# Side-chain swaps in a minibinder against a DUF5615 protein

The target is a DUF5615 domain-containing protein from Chromatiaceae.

Target sequence: MRVLLDQGLPRSTVQHLSDQGIDACHVADIGYSRATDETITDLALERGRVIVTLDSDFHRLLAISGANGPSVIRIRREGLRGPEVATLIVRILEQIGDQIEVGAMVTVTEQQVRMHRLPLRPVASKPSRR

Starting binder sequence: SEEERGRRHVVLKRPPRLNPEEGPPDEIELFLVPLNVYREIGRAALEGRGFEETVRKYAAQYEDPEDQEAFILWFQQNRREVIAAERAQ

Computed backbone of the complex, before any changes:
Amino acid sequence: MRVLLDQGLPRSTVQHLSDQGIDACHVADIGYSRATDETITDLALERGRVIVTLDSDFHRLLAISGANGPSVIRIRREGLRGPEVATLIVRILEQIGDQIEVGAMVTVTEQQVRMHRLPLRPVASKPSRR
Amino acid sequence: SEEERGRRHVVLKRPPRLNPEEGPPDEIELFLVPLNVYREIGRAALEGRGFEETVRKYAAQYEDPEDQEAFILWFQQNRREVIAAERAQ
């Protein structure tokens, strides 16, 4: 499994994932610290990486595009340091990695992990007027 | 050694929803249960006292009633494994 860590996640997470046999890189380490989410999505797809992010915008991009990838893990838990983020990612991949390889949008909260298979269905919602 | 503040977790695979048309399109969900919670439930199960009360106490942390019911169901279905884990500690 290959991982791309978005801006906002600790850069030290890369080494902790590498120590556990997971190929990871951070957007800041490859010159993409200021890239748009669209650019990061394209990069992850091109390089076969799962995006890990704190940001909700990747869900929106996947829903709009209807794409089968890249898979995204959105962490909504706060205050995690590099080792803790890495451990969390490893545990998630151990349980649902096969589904993530196929294509998934994954959301992690304090108490649970939720997964939607890709492609996301367009949700009938009115355009925001706010 | 295992004074948990959420640092160690047991990862539990949520039981399948019985009526997927009523639920969100989520297909696979995991519960992240702190180890101390898992062991407290296991001790209650092993001792034959307060198992259901303890499970329901911790299920109440979830806002969604369907998540509460799924959490309870998981422990009911896996009671033997939870007891075995506590015995092996």
């Amino acid at each position: 499994m290959r991982v791309l860590l978005d801006q906002g996640l600790p850069r030290s997470t890369v080494q902790h994932l590498s120590d556990q046999g997971i190929d990871a890189c951070h957007v800041a380490d490859i010159g993409y610290s200021r890239a748009t989410d669209e650019t990061i999505t394209d990069l992850a797809l091109e390089r076969g990486r799962v995006i890990v992010t704190l940001d909700s915008d990747f869900h929106r991009l996947l829903a709009i595009s209807g794409a089968n990838g890249p898979s995204v893990i959105r962490i909504r838990r706060e205050g995690l340091r590099g080792p803790e983020v890495a451990t969390l990612i490893v545990r998630i991949l151990e349980q649902i990695g096969d589904q993530i390889e196929v294509g998934a949008m994954v959301t992690v909260t304090e108490q649970q992990v939720r997964m939607h298979r890709l492609p996301l269905r367009p949700v009938a919602s009115k355009p925001s007027r706010r | 050694s295992e004074e948990e503040r959420g640092r160690r977790h047991v990862v539990l695979k949520r039981p399948p929803r019985l009526n997927p048309e009523e639920g969100p399109p989520d297909e696979i969900e995991l519960f992240l249960v702190p180890l101390n919670v898992y062991r407290e439930i296991g001790r209650a199960a092993l001792e034959g006292r307060g198992f259901e009360e303890t499970v329901r106490k911790y299920a109440a942390q979830y806002e969604d009633p369907e998540d509460q019911e799924a959490f309870i169901l998981w422990f009911q279905q896996n009671r033997r494994e939870v007891i075995a884990a506590e015995r092996a500690q």

All structures and effects on binding here are a prediction model's guesses, presumably reasonable but not measured.

## Proline 24 to leucine

The starting design is the current lead, and its Pro24 sits in a loop with no lasting target contact. With leucine there, the modelled interface deteriorates, and the swap is dropped.

Leu24 finds no partner either. Binder Asp26 gains a backbone hydrogen bond with target Arg117, while binder Glu27 replaces it against target His116 and loses its own backbone bond with target Met115. The swap seems to shift its neighbours, though that need not explain the loss.

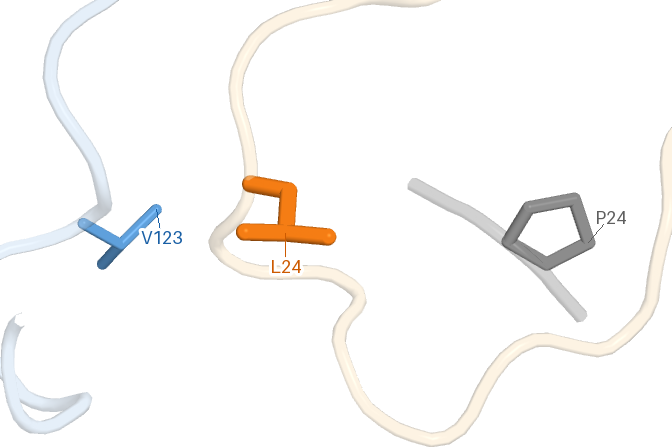
Proline 24 to leucine near target Val123, with the old binder overlaid on the new pose, the old side chain gray, the new one orange and the target blue. Throughout, dashed lines are the polar contacts of just the one model drawn; a bond that most other predictions lack is treated as absent in the text.

## Arginine 17 to leucine, glutamate 27 to glutamine, phenylalanine 31 to tryptophan

Binder Arg17 is a loop residue without a steady target partner. On the second strand, Glu27 pairs its backbone with target Met115, and Phe31 grazes target Gln111 and Gln112. The modelled interface deteriorates in this mutant, so the lead stays.

Gln27 displaces binder Asp26 against target His116 and lacks the Met115 bond, while Asp26 gains a backbone bond with target Arg117. Trp31 rests on target Gln112. No single swap can be blamed.

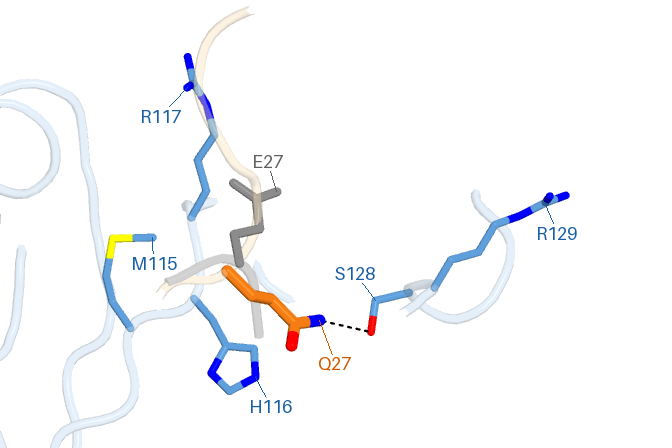
Glutamate 27 to glutamine, with target residues including Met115, His116 and Arg117.

## Aspartate 26 to asparagine

The binder's loop residue Asp26 forms a salt bridge with target Arg114 and both touches and hydrogen-bonds to target His116. On swapping in asparagine, the modelled interface deteriorates.

Asn26 only leans against target Arg117, and the backbone bond between binder Glu27 and target Met115 disappears. Asparagine has nearly the shape of aspartate but no charge, suggesting that the charge helps hold this loop against the target's basic strand.

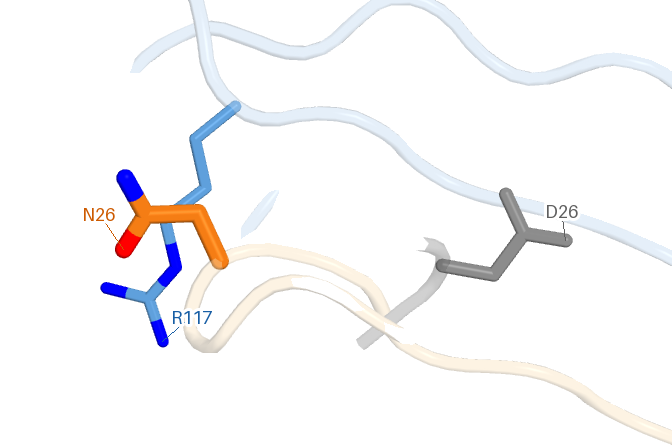
Aspartate 26 to asparagine beside target Arg117, with the old binder overlaid on the new pose.

## Isoleucine 28 to tyrosine

Ile28, on the binder's second strand, only brushes target Val113 and Arg114. The modelled interface deteriorates sharply with tyrosine.

The mutant cannot be placed reliably on the target, so there are no new contacts to read. Isoleucine branches at its beta carbon, which favors an extended strand. Tyrosine lacks that branch and may also be too bulky.

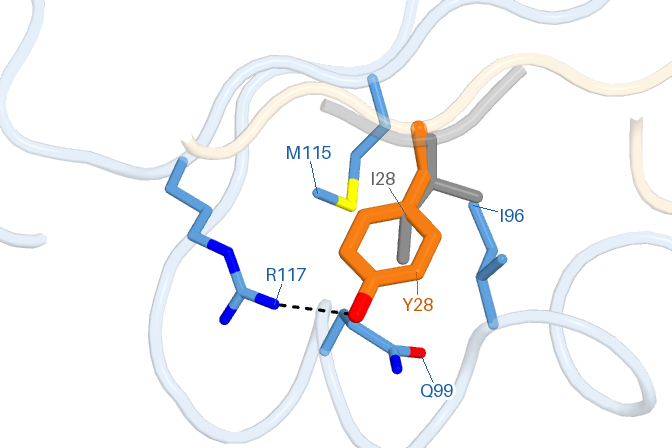
Isoleucine 28 to tyrosine, with target Ile96, Gln99, Met115 and Arg117.

## Arginine 17 to tyrosine, leucine 30 to lysine, leucine 32 to methionine

Binder Arg17 has no regular target contact. Leu30 lies against target Gln95, Ile96 and Val113, and Leu32 against target Gln111, Gln112 and Val113; their backbones bond to Val113 and Gln111 respectively. Here the modelled interface deteriorates greatly.

No dependable binding arrangement emerges. Placing lysine's charge against hydrophobic side chains is a plausible cause, but the other swaps may contribute.

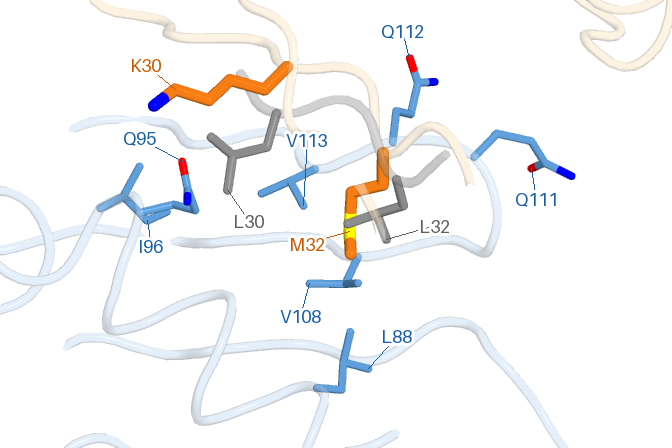
Leucine 30 to lysine and leucine 32 to methionine, with target residues including Ile96, Gln111 and Val113.

## Leucine 32 to arginine

This mutant changes only binder Leu32, which lies along target residues Gln111 to Val113. The result is a large deterioration of the modelled interface.

The binder's position becomes uncertain. Leucine probably shields target Val113 and the nearby backbone pairing from water, a job poorly suited to a long side chain whose charged tip needs hydration.

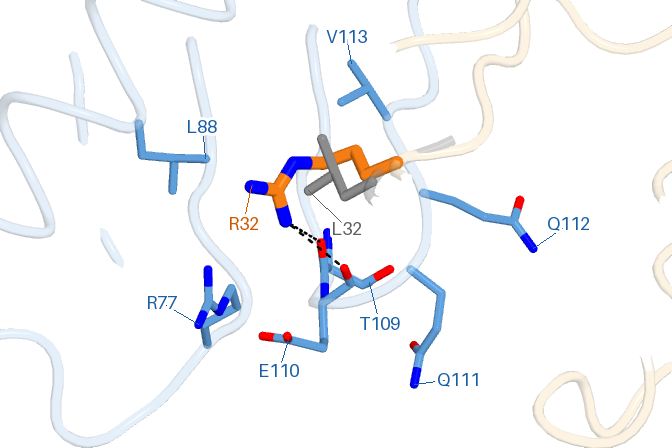
Leucine 32 to arginine, with target residues including Arg77, Leu88 and Val113.

## Glycine 23 to aspartate, proline 25 to glutamate, glutamate 69 to arginine

In the binder's loop, Pro25 touches target His116. Neither nearby Gly23 nor Glu69, in the fourth helix, has a steady target partner. The modelled interface holds about level, and the starting design remains the current lead.

Glu25 makes a backbone hydrogen bond to target Arg117, while Asp23 and Arg69 stay unengaged. Binder Ile28 gains contact with target Ile96, and binder Asp26 and Glu27 rearrange as in the first mutant. That rearrangement therefore does not always bring a net loss.

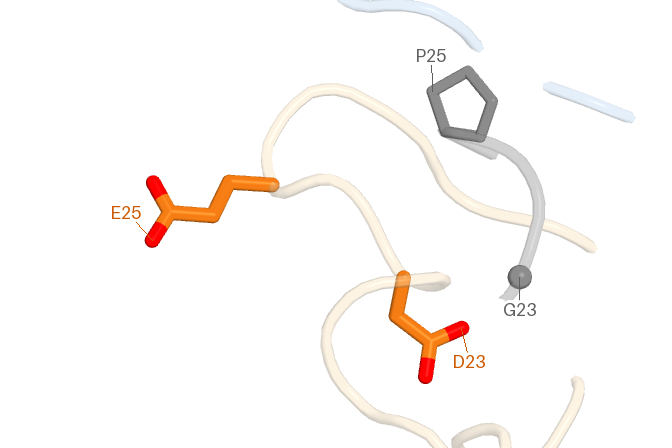
Glycine 23 to aspartate and proline 25 to glutamate, overlaid in the new pose, with no target residue close enough to draw.

## Glutamate 27 to lysine, isoleucine 28 to aspartate, glutamine 61 to isoleucine

Binder Glu27 supplies the backbone bond to target Met115, Ile28 skims target Val113 and Arg114, and Gln61, in the third helix, just reaches target Gln111. With these swaps the modelled interface deteriorates severely.

The prediction settles on no trustworthy complex. Aspartate is a poor strand former, and lysine adds positive charge near the target's arginines. Either could matter, as could the swap at 61.

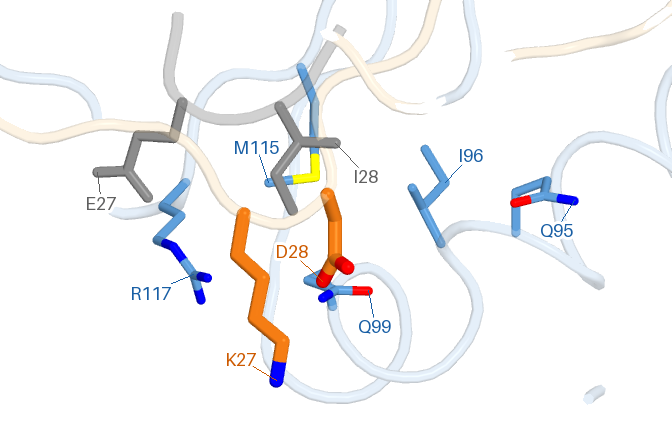
Glutamate 27 to lysine and isoleucine 28 to aspartate, overlaid on the earlier pose near target Ile96, Met115 and Arg117.

## Isoleucine 28 to leucine

Binder Ile28, in light contact with target Val113 and Arg114, is exchanged for its isomer. The modelled interface deteriorates steeply.

The binder no longer has a reliable placement. Since size and hydrophobicity hardly change, shape is the likely issue: leucine, like tyrosine and aspartate, lacks the beta branch. A light contact can still belong to a demanding position.

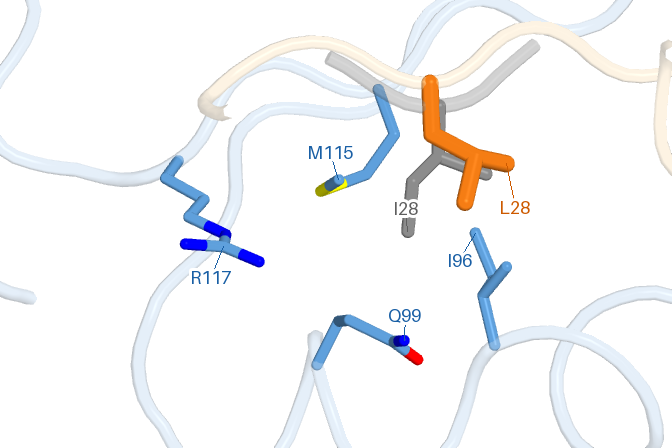
Isoleucine 28 to leucine, with target Ile96, Gln99, Met115 and Arg117.

## Aspartate 26 to glutamate, glutamate 29 to glycine, leucine 30 to glutamate

Binder Asp26 engages target Arg114 and His116, Glu29 grazes target Val113, and Leu30 covers target Gln95, Ile96 and Val113. Together the swaps make the modelled interface deteriorate greatly.

New contacts cannot be assigned. Glycine may loosen the strand, and Glu30 would put a charge on a largely nonpolar patch, but this mutant cannot separate the causes.

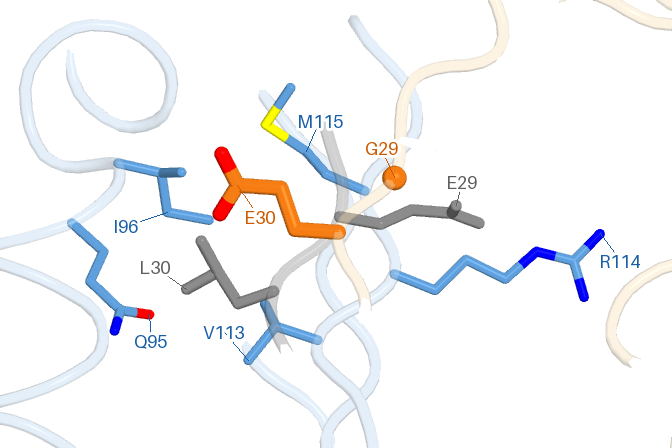
Glutamate 29 to glycine and leucine 30 to glutamate, with target residues including Ile96, Val113 and Arg114.

## Leucine 32 to lysine

Binder Leu32 pairs its backbone with target Gln111 and also contacts Gln112 and Val113. With lysine, the modelled interface deteriorates sharply.

As with arginine, the docking is unresolved. Both results suggest that positive charge is unwelcome here, perhaps because it would be partly buried and close to target Arg77.

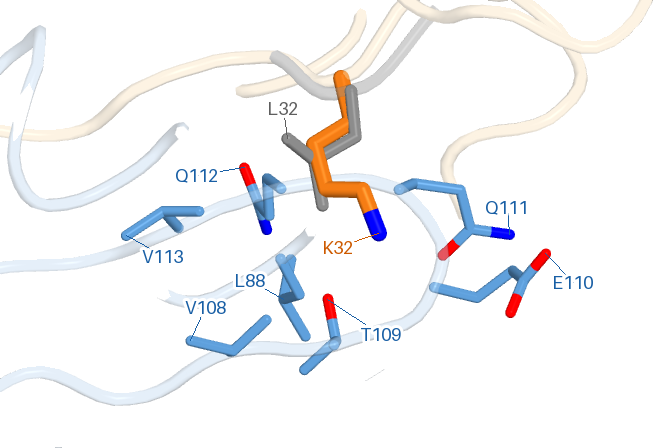
Leucine 32 to lysine, with target residues including Leu88, Val108 and Val113.

## Leucine 30 to aspartate

This swap isolates binder Leu30, seated against target Gln95, Ile96 and Val113. A large deterioration of the modelled interface follows.

The mutant finds no convincing fit. Aspartate offers little nonpolar surface and is costly to remove from water. The earlier mutants carrying lysine or glutamate here are consistent with a position that resists charge of either sign.

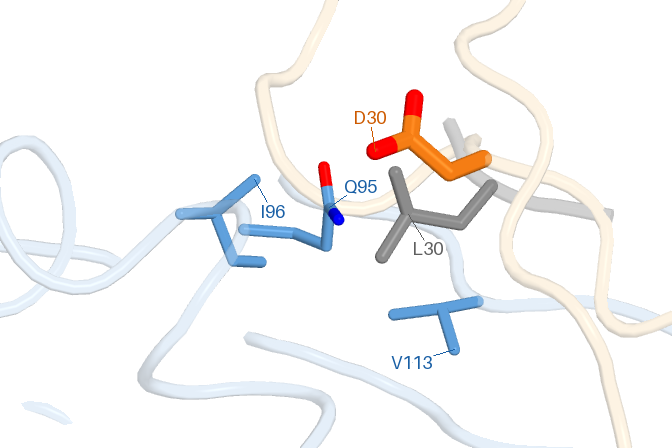
Leucine 30 to aspartate, overlaid on the earlier pose beside target Gln95, Ile96 and Val113.

## Phenylalanine 31 to glutamine

Binder Phe31 sits between the strand's leucines and makes only glancing contact with target Gln111 and Gln112. The modelled interface deteriorates with glutamine.

The complex is too uncertain to yield contacts. Side chains alternate between the faces of a strand, so Phe31 should point away from the leucines, and its ring may help support the binder's own fold.

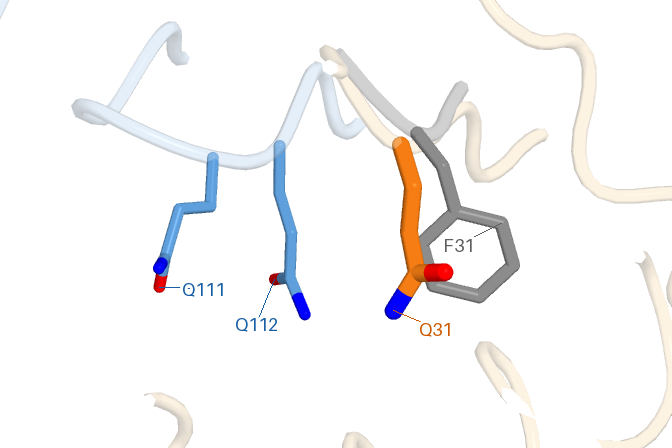
Phenylalanine 31 to glutamine, with target Gln111 and Gln112.

## Phenylalanine 31 to glutamate

The same binder ring, at the fringe of target Gln111 and Gln112, now gives way to an acid. This time the modelled interface deteriorates severely.

Again the placement is unreliable. Glutamate resembles glutamine in shape, so its charge probably adds a penalty beyond losing the ring.

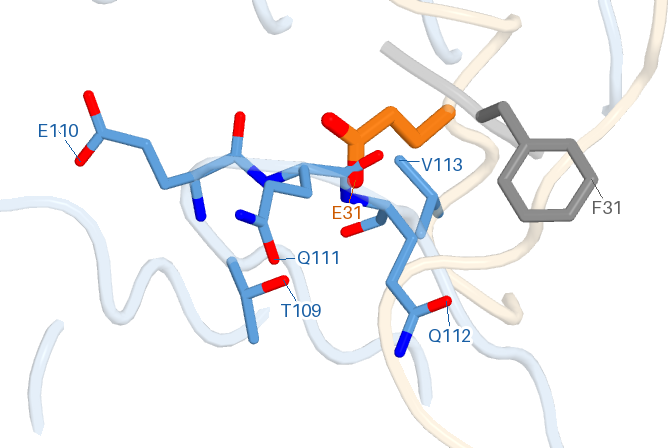
Phenylalanine 31 to glutamate, overlaid on the earlier pose along target Thr109 to Val113.

## Lysine 13 to serine, isoleucine 28 to glycine, glutamate 29 to aspartate

These binder residues all make faint contacts: Lys13, on the first strand, with target Gln95, Ile28 with target Val113 and Arg114, and Glu29 with target Val113. The modelled interface deteriorates by a wide margin.

No binding mode is predicted with confidence. Glycine and aspartate both favor strands poorly, so the second strand may lose its shape, although no swap is isolated.

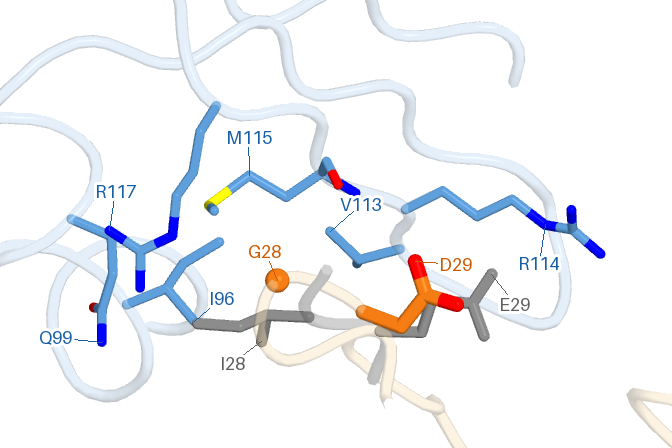
Isoleucine 28 to glycine and glutamate 29 to aspartate, overlaid on the earlier pose near target Ile96, Val113 and Arg114.

## Aspartate 26 to glutamate

Binder Asp26, partner of target Arg114 and His116, keeps its charge and grows by one methylene group. The modelled interface deteriorates.

The pose is too doubtful to show where Glu26 goes. Taken with the asparagine mutant, this suggests that the position depends on short reach as well as negative charge.

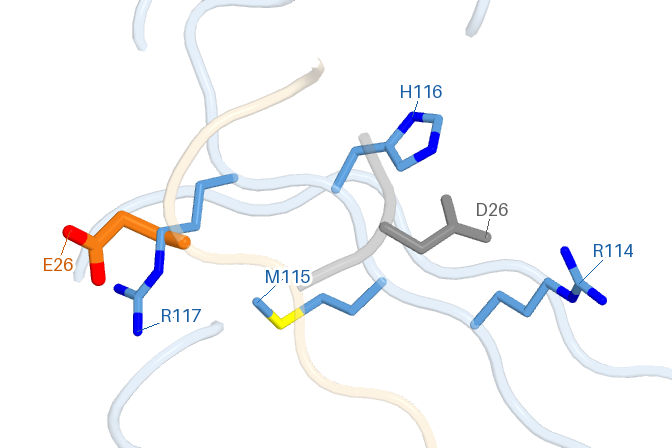
Aspartate 26 to glutamate, overlaid on the earlier pose along target Arg114 to Arg117.

## Glutamate 29 to phenylalanine, leucine 32 to alanine, aspartate 67 to asparagine

Binder Glu29 brushes target Val113, Leu32 lines target Gln111 to Val113, and Asp67, in the fourth helix, forms a salt bridge with target Arg114. The modelled interface deteriorates greatly, leaving the starting design as the current lead.

The new contacts are unknown because the binder cannot be positioned reliably. Alanine removes most of leucine's nonpolar surface, and the other swaps remove negative charge near a basic strand. Any of these could contribute.

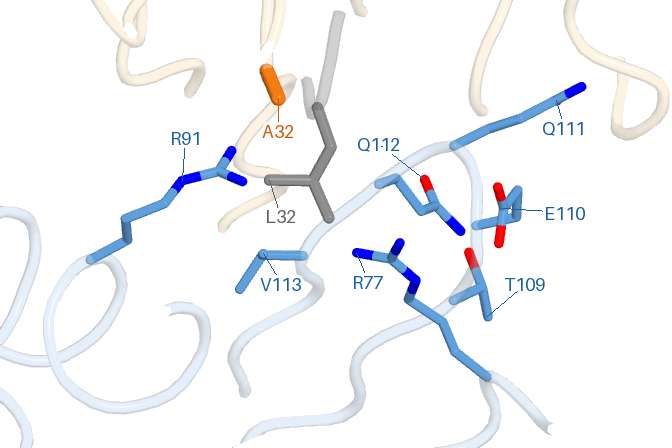
Leucine 32 to alanine, with target residues including Arg77, Gln111 and Val113.

## Glutamate 22 to leucine

Binder Glu22 lies in the loop before the second strand and has no persistent target contact. With leucine, the modelled interface improves greatly, and this mutant becomes the current lead.

Leu22 has no steady target partner either. Instead, binder Gly23 and Pro24 gain backbone hydrogen bonds to target Arg117, and binder His9 gains a hydrogen bond to the backbone of target Glu110. The benefit appears indirect, perhaps through a changed loop conformation, but the contacts do not reveal why leucine would cause it.

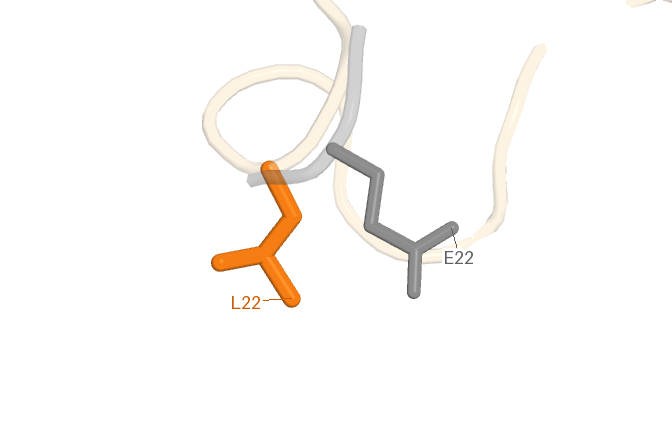
Glutamate 22 to leucine, overlaid in the new pose, with no target residue near enough to draw.

## Proline 24 to aspartate, leucine 30 to methionine, phenylalanine 71 to tyrosine

In the current lead, which carries Leu22, the Pro24 backbone bonds to target Arg117, and Leu30 touches target Ile92, Gln95, Ile96 and Val113. Binder Phe71, in the fourth helix, has no steady target contact. The modelled interface improves, and all three swaps are kept.

Met30 retains contact with target Ile96 and Val113 and the backbone bond to Val113, probably because it is still hydrophobic. Asp24 only grazes target His116, and Tyr71 remains unengaged. Binder positions 23 and 24 both lose their bonds to target Arg117.

Binder His9 trades its bonds with target Arg91 and Glu110 for contact and a hydrogen bond with target Arg77, while binder Arg7 approaches the like charge of target Arg81. These mixed changes do not clearly explain the gain, and no swap can take the credit alone.

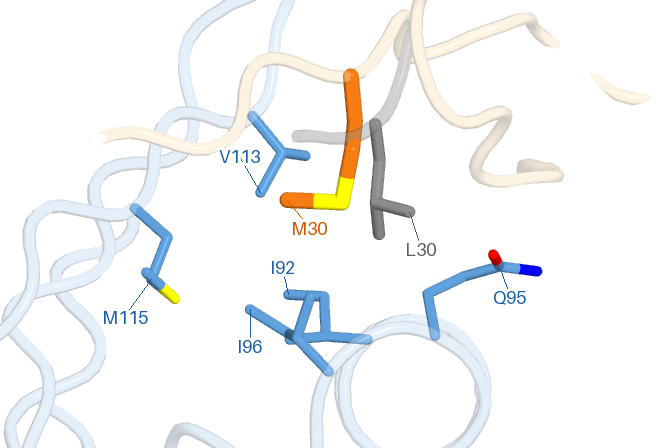
Leucine 30 to methionine, with target Ile92, Gln95, Ile96, Val113 and Met115.

## The final design

The best design combines glutamate 22 to leucine, proline 24 to aspartate, leucine 30 to methionine and phenylalanine 71 to tyrosine. Its modelled interface improves greatly on the start and is predicted with confidence.

Final binder sequence: SEEERGRRHVVLKRPPRLNPELGDPDEIEMFLVPLNVYREIGRAALEGRGFEETVRKYAAQYEDPEDQEAYILWFQQNRREVIAAERAQ

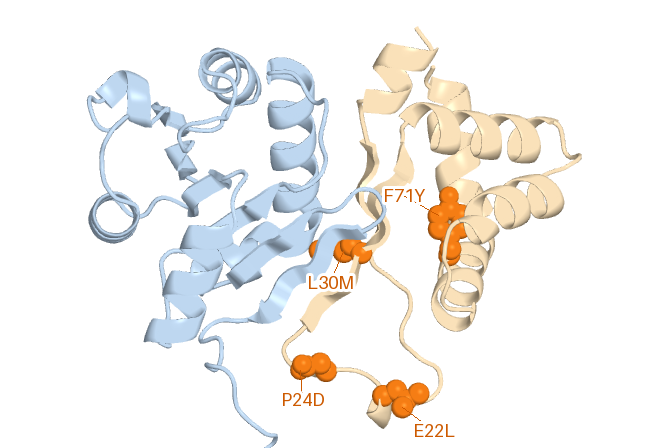
The whole final complex, with the target pale blue, the binder pale orange and side chains that differ from the start as orange spheres.

## What this target wants from a binder

The predictions favor a binder strand paired with the target's Gln111 to Arg117 segment. In the final design, binder Asp26, Ile28, Met30 and Leu32 bond backbone to backbone with target Arg117, Met115, Val113 and Gln111, respectively.

Position 26 favors a short acid, whose salt bridge is with target Arg114 at the start and Arg117 at the end. Position 28 favors beta-branched isoleucine, which ends up against target Ile96, Gln99 and Met115. Position 30 suits hydrophobic leucine or methionine, and nothing tried betters phenylalanine at 31 or leucine at 32.

Around this strand, binder Val11 and Lys13 meet target Gln95, binder Gly6 and His9 bond to target Arg77, and binder Arg7 forms a salt bridge with target Glu84. Binder Gln61 and Tyr62 hydrogen-bond to target Gln111, and binder Asp67 to target Gln112. Leucine at binder position 22 is strongly favored over glutamate despite having no steady target contact.

The predictions argue against charge at binder positions 30 and 32, polar replacements at 31, neutralizing or lengthening Asp26, and even a conservative swap of Ile28.